# A nanobody against an archaeal GIY-YIG domain-containing protein

Target sequence: MELLEDKMRVWLESAKFVKAIPGVYVLYNRNKDVIYIGESNNLEETFTKYVETEFEGNECKQKTQSYQREFTNNPKERQIQLIEEFKKQSGKLPSCNTEIALETH

Starting nanobody, numbered sequentially: QVKLQQSGGGLVQPGGSLRLSCAASESLDTPNIVGWYRQAPGNQRELVATIISSGRTNYADSVKGRFTISRDNAKNTVYLQMNNLEPGDTAVYYCNLILFYPDGDIVEYWGQGTQVTVSS

All structures and effects on binding were computed with a model, not measured.

## The hydrophobic contacts and their neighbors

Step 1 tried I52F+I106P. Binder Ile52 lay against target Ile80, while Ile106 touched target Ile83 and shared a backbone hydrogen bond with Asn97. The pair was predicted to diminish binding sharply. The pose shifted, Phe52 met target Glu84 instead, and the backbone bond disappeared, perhaps because proline has no amide hydrogen.

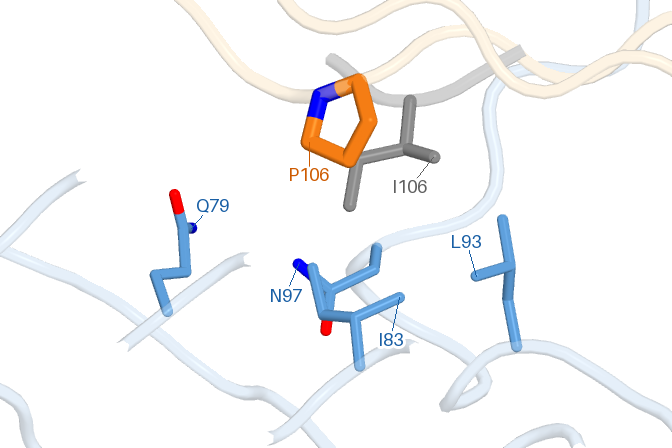
I106P beside target Ile83 and Asn97, with the old side chain gray, the new one orange and target residues blue. Each close-up shows one of several predicted models, with close polar atoms joined by dashes; the text follows the consensus of the predictions, so the two can differ.

Step 2, D105N+I106T, changed Ile106 again, along with binder Asp105, which sat near the like-charged target Glu99. It was predicted to be neutral and was not kept. Thr106 lost Ile83 but hydrogen-bonded to Asn97's backbone. Polar bonding and reduced repulsion may have offset the lost packing.

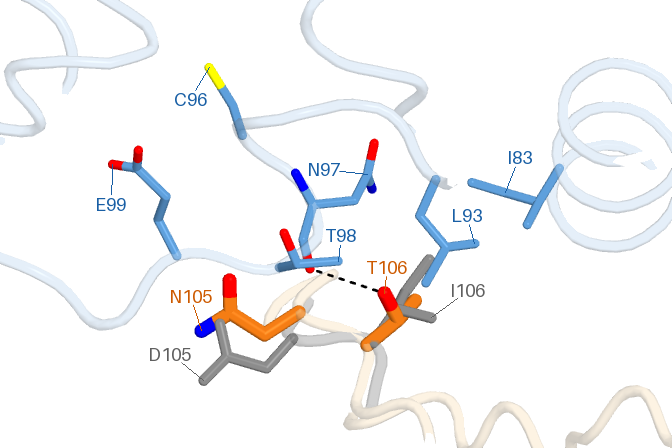
D105N+I106T near target Ile83, Asn97 and Glu99.

Step 3 was I33K+I52K. Both binder isoleucines touched target Ile80, and Ile33 also reached Ile83 and Glu84. By the model, this variant was far less likely to bind. No reliable pose emerged, plausibly because charged side chains suited this hydrophobic patch poorly.

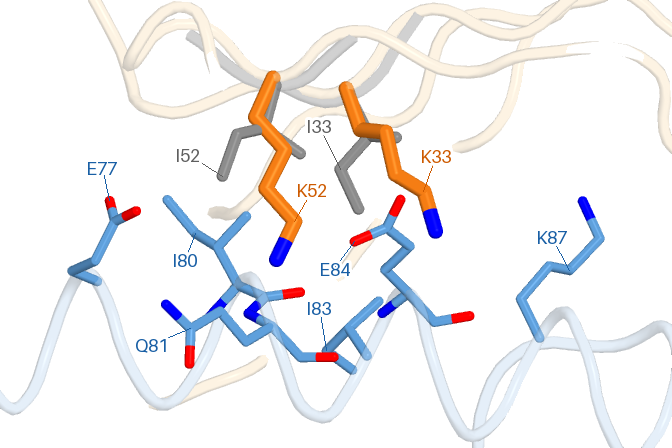
I33K+I52K laid onto the earlier pose, near target Ile80, Ile83 and Glu84.

Step 4, I33M+N58T, replaced Ile33 together with binder Asn58, which hydrogen-bonded to target Glu84. It underperformed badly in silico. The nanobody moved, Met33 retained only Glu84, and Thr58 hardly reached that glutamate. Threonine may have been too short to keep the bond.

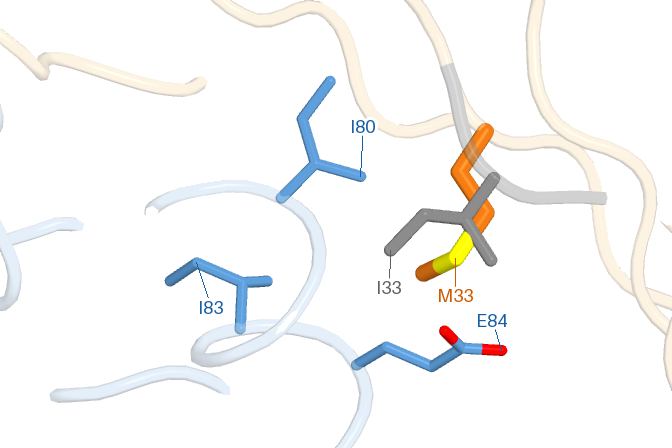
I33M beside target Ile80, Ile83 and Glu84.

In step 5, N32T+S54H, binder Asn32 had grazed target Ile80, and Ser54 had hydrogen-bonded to Glu77. The variant was predicted to bind much more weakly. Thr32 made no lasting contact and His54 only brushed Glu77, so a bond was apparently lost with nothing to replace it.

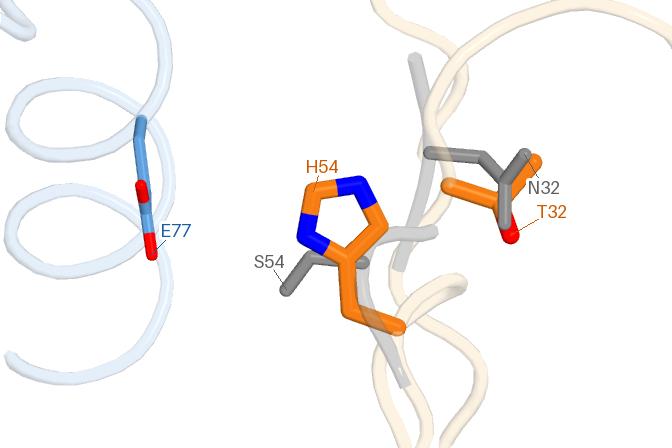
N32T+S54H near target Glu77.

## CDR3 and the nearby loops

Step 6 introduced N96D+G104S. Binder Asn96 had been just within reach of target Lys87, and Gly104 of Tyr36 and Asn97. The pair was predicted to boost binding and gave the new working design. Asp96 formed a salt bridge with Lys87, while Ser104 stayed marginal. Charge pairing was the likelier cause, though neither substitution was tested alone.

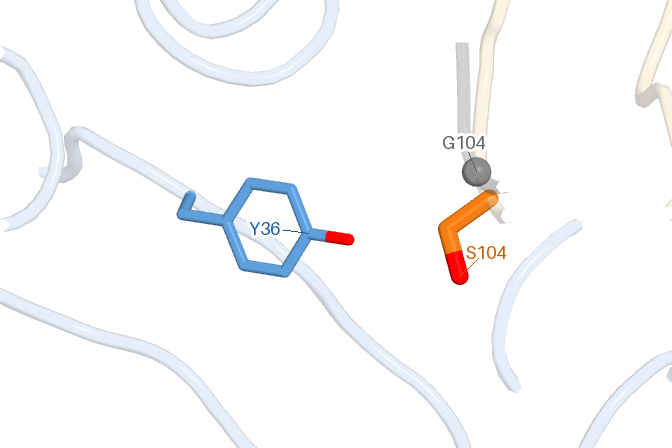
G104S beside target Tyr36.

Step 7 added I33L+D103G. Binder Ile33 had contacted target Ile80, Ile83 and Glu84, whereas Asp103 by now had no steady partner. This outperformed the working design in silico and replaced it. Leu33 kept only Glu84, and Gly103 skimmed target Tyr36. Elsewhere, binder Pro31 and Tyr101's backbone engaged target Lys76, and binder Ile98 met Lys87. Glycine may have let CDR3 settle; leucine's own contacts did not explain the gain.

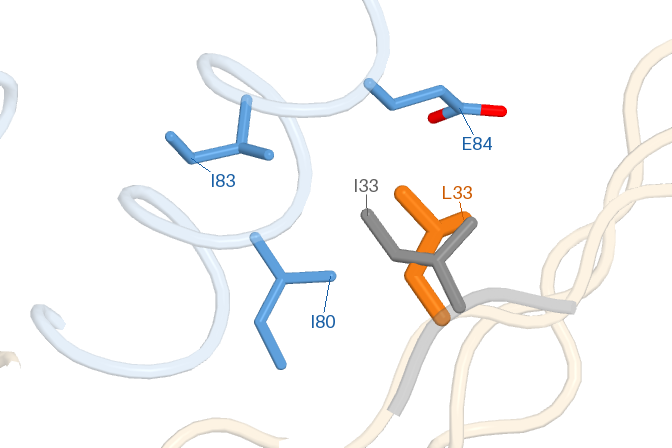
I33L beside target Ile80, Ile83 and Glu84.

Step 8, S54H+I98V, altered the binder serine bonded to target Glu77 and the isoleucine resting on Lys87. The model rated it less likely to bind. Val98 touched target Lys87 and Leu93, but His54 again hardly met Glu77, and binder Pro31 left Lys76. The recurring loss at Glu77 cast suspicion on histidine.

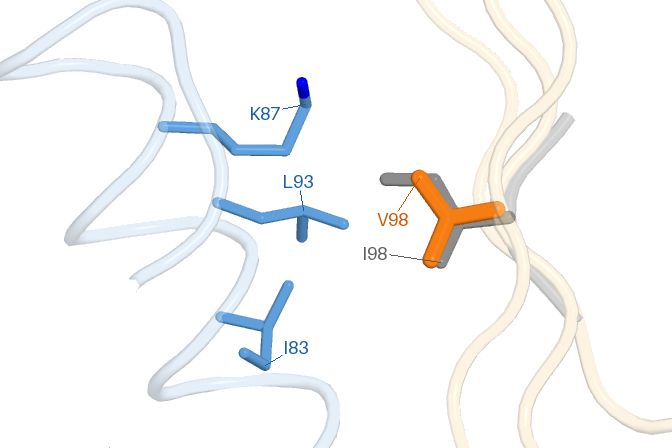
I98V near target Lys87 and Leu93.

Step 9, N32I+S53N, changed binder residues at the fringe of target Ile80. It was predicted to be strongly deleterious. Ile32 now pressed against Ile80 and Asn53 remained peripheral, but binder Pro31 lost target Lys76, and Ser54 lost its bond to Glu77. The new packing may have displaced both loops.

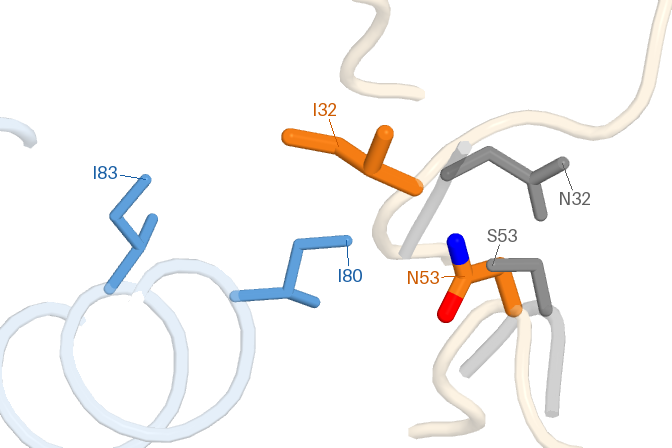
N32I+S53N near target Ile80 and Ile83.

## Around the CDR3 tip

Step 10 tried S104D+I106H. In the working design, Ser104 touched target Tyr36 and hydrogen-bonded to Glu39's backbone, while Ile106 nestled against Ile83, Leu93 and Asn97. Predicted binding weakened greatly. In a shifted pose, Asp104 bonded to target Tyr36, and His106 to Gln79 and Asn97. These bonds apparently could not repay the lost hydrophobic packing.

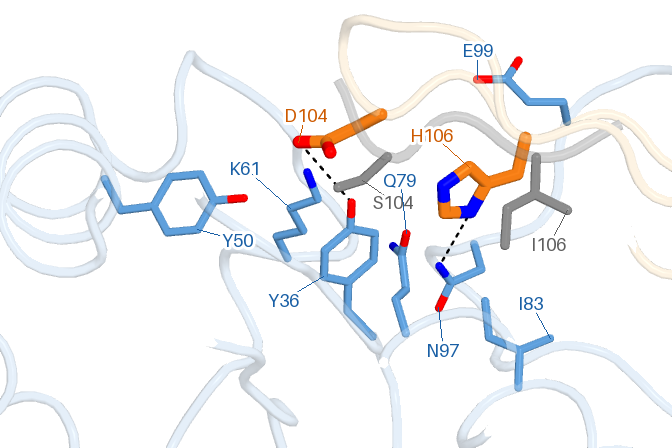
S104D+I106H near target Tyr36, Gln79, Ile83 and Asn97.

Step 11, I98Q+S104R, replaced the same serine and the binder isoleucine on target Lys87. The variant was much less likely to bind, by the model. Gln98 touched target Lys87 and Leu93, and Arg104 formed a salt bridge with Glu99. However, the bonds to target Glu39 and Lys76 vanished, suggesting that arginine fitted the loop less well than serine.

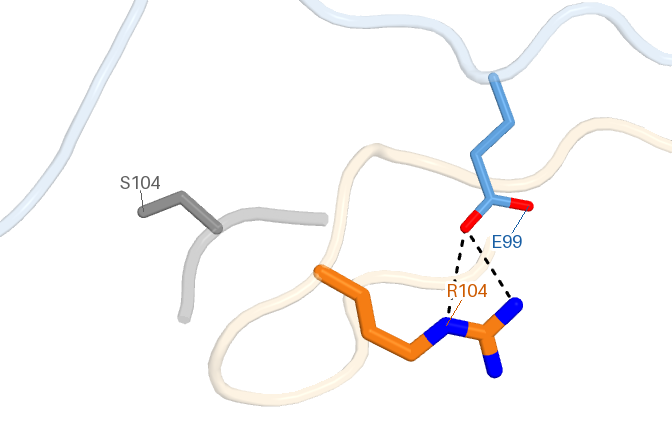
S104R near target Glu99, with the old binder laid onto the new pose.

Step 12 was S53R+I106S. Binder Ser53 had skirted target Ile80, and Ile106 had packed against Ile83, Leu93 and Asn97. This fell far behind in silico. Arg53 found no steady partner, and Ser106 made backbone bonds to target Asn97 and Glu99. The pose shifted, costing CDR2 its contacts with target Glu77, Ile80 and Glu84. Serine may have lacked the branched bulk that threonine had preserved.

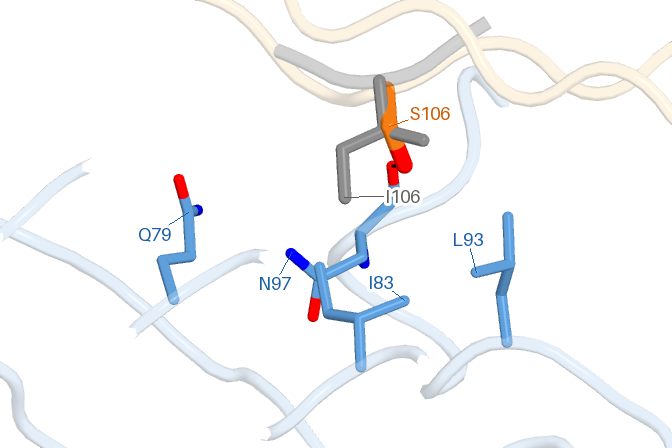
I106S near target Ile83, Leu93 and Asn97.

Step 13, L33H+I106H, changed the binder leucine on target Glu84 and, again, the isoleucine against Ile83 and Leu93. It was predicted to be severely deleterious. The model found no dependable pose, so contacts offered no explanation, though polar rings may have fitted these aliphatic positions poorly.

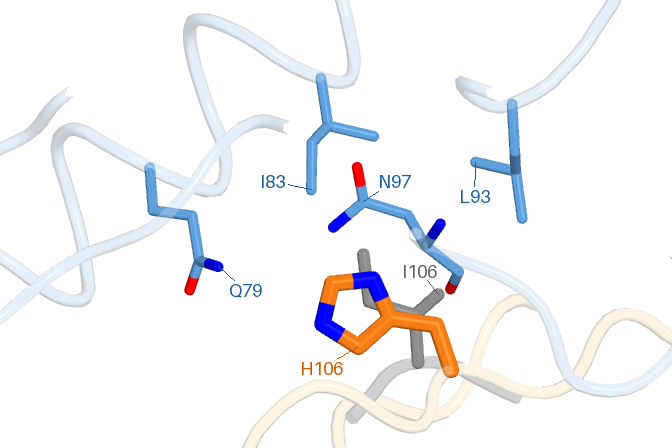
I106H near target Ile83, Leu93 and Asn97.

## The helix face from Lys76 to Lys87

In step 14, S54Y+R56K, binder Ser54 had hydrogen-bonded to target Glu77, and Arg56 had grazed Gln81. The variant was predicted to bind more tightly and became the working design. Tyr54 spread across target Lys76, Glu77 and Ile80, while Lys56 stayed peripheral. The ring's broad packing probably outweighed losing the serine's bond and binder Tyr101's bond to Lys76.

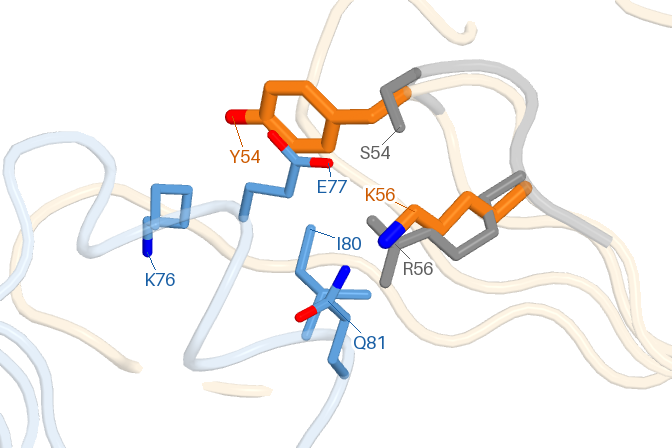
S54Y+R56K near target Lys76, Glu77, Ile80 and Gln81.

Step 15 tried F100L+E108R. Binder Phe100 covered target Gln79, Ile80 and Ile83, while Glu108 paired with Lys87 and touched Leu93. The substitutions were predicted to diminish binding greatly. The pose moved, Leu100 held no steady contact, and Arg108 only brushed target Leu102. Removing the ring and placing a positive charge near Lys87 could each have contributed.

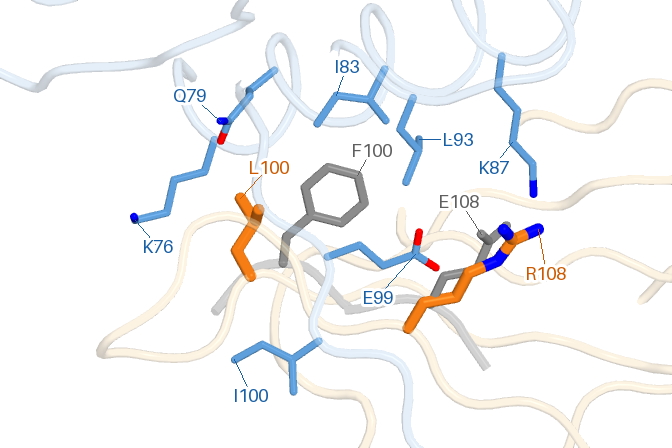
F100L+E108R near target Gln79, Ile83 and Lys87.

Step 16, P31L+Y54I, replaced binder residues that both touched target Lys76, with Tyr54 also covering Glu77 and Ile80. It underperformed by a wide margin in silico. Leu31 met Ile80 instead, Ile54 scarcely reached Glu77, and binder Phe100 lost target Gln79. Isoleucine seemingly could not reproduce tyrosine's reach, and losing proline may have loosened CDR1.

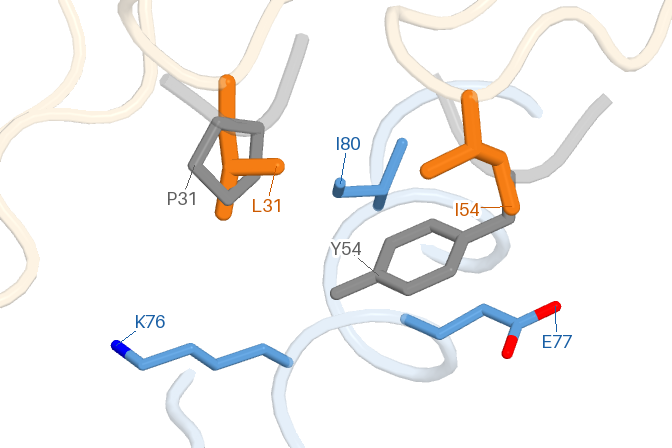
P31L+Y54I near target Lys76, Glu77 and Ile80.

## What the target asks of a binder

The best design came from step 14 and carried I33L+S54Y+R56K+N96D+D103G+G104S. It had a confidently modelled interface and was predicted to bind far more tightly than the start.

Its sequence: QVKLQQSGGGLVQPGGSLRLSCAASESLDTPNLVGWYRQAPGNQRELVATIISYGKTNYADSVKGRFTISRDNAKNTVYLQMNNLEPGDTAVYYCDLILFYPGSDIVEYWGQGTQVTVSS

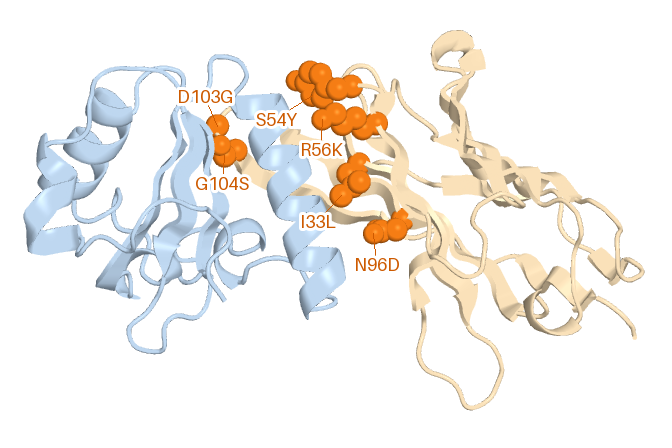
The final complex, with the target pale blue, the binder pale orange and side chains changed from the start as orange spheres.

The predictions favored hydrophobic cover for target Ile80, Ile83 and Leu93, supplied by aliphatic binder Ile52 and Ile106 and aromatic Phe100. Binder Tyr54 and Pro31 extended that cover to target Lys76. Around it, they favored matched partners: acidic binder Asp96 and Glu108 for target Lys87, with Ile98 and Tyr37 alongside, and hydrogen-bonding Thr50 and Asn58 for target Glu84, with Leu33 against it. Small residues suited binder positions 103 and 104.

The predictions argued against lysines facing the hydrophobic patch, histidine at binder positions 33, 54 or 106, charge at 104, and losing Phe100's ring or Glu108's acid. Because substitutions came in pairs, these individual preferences remained inferences. Repeatedly, a new hydrogen bond or salt bridge failed to improve predicted binding when established contacts were given up.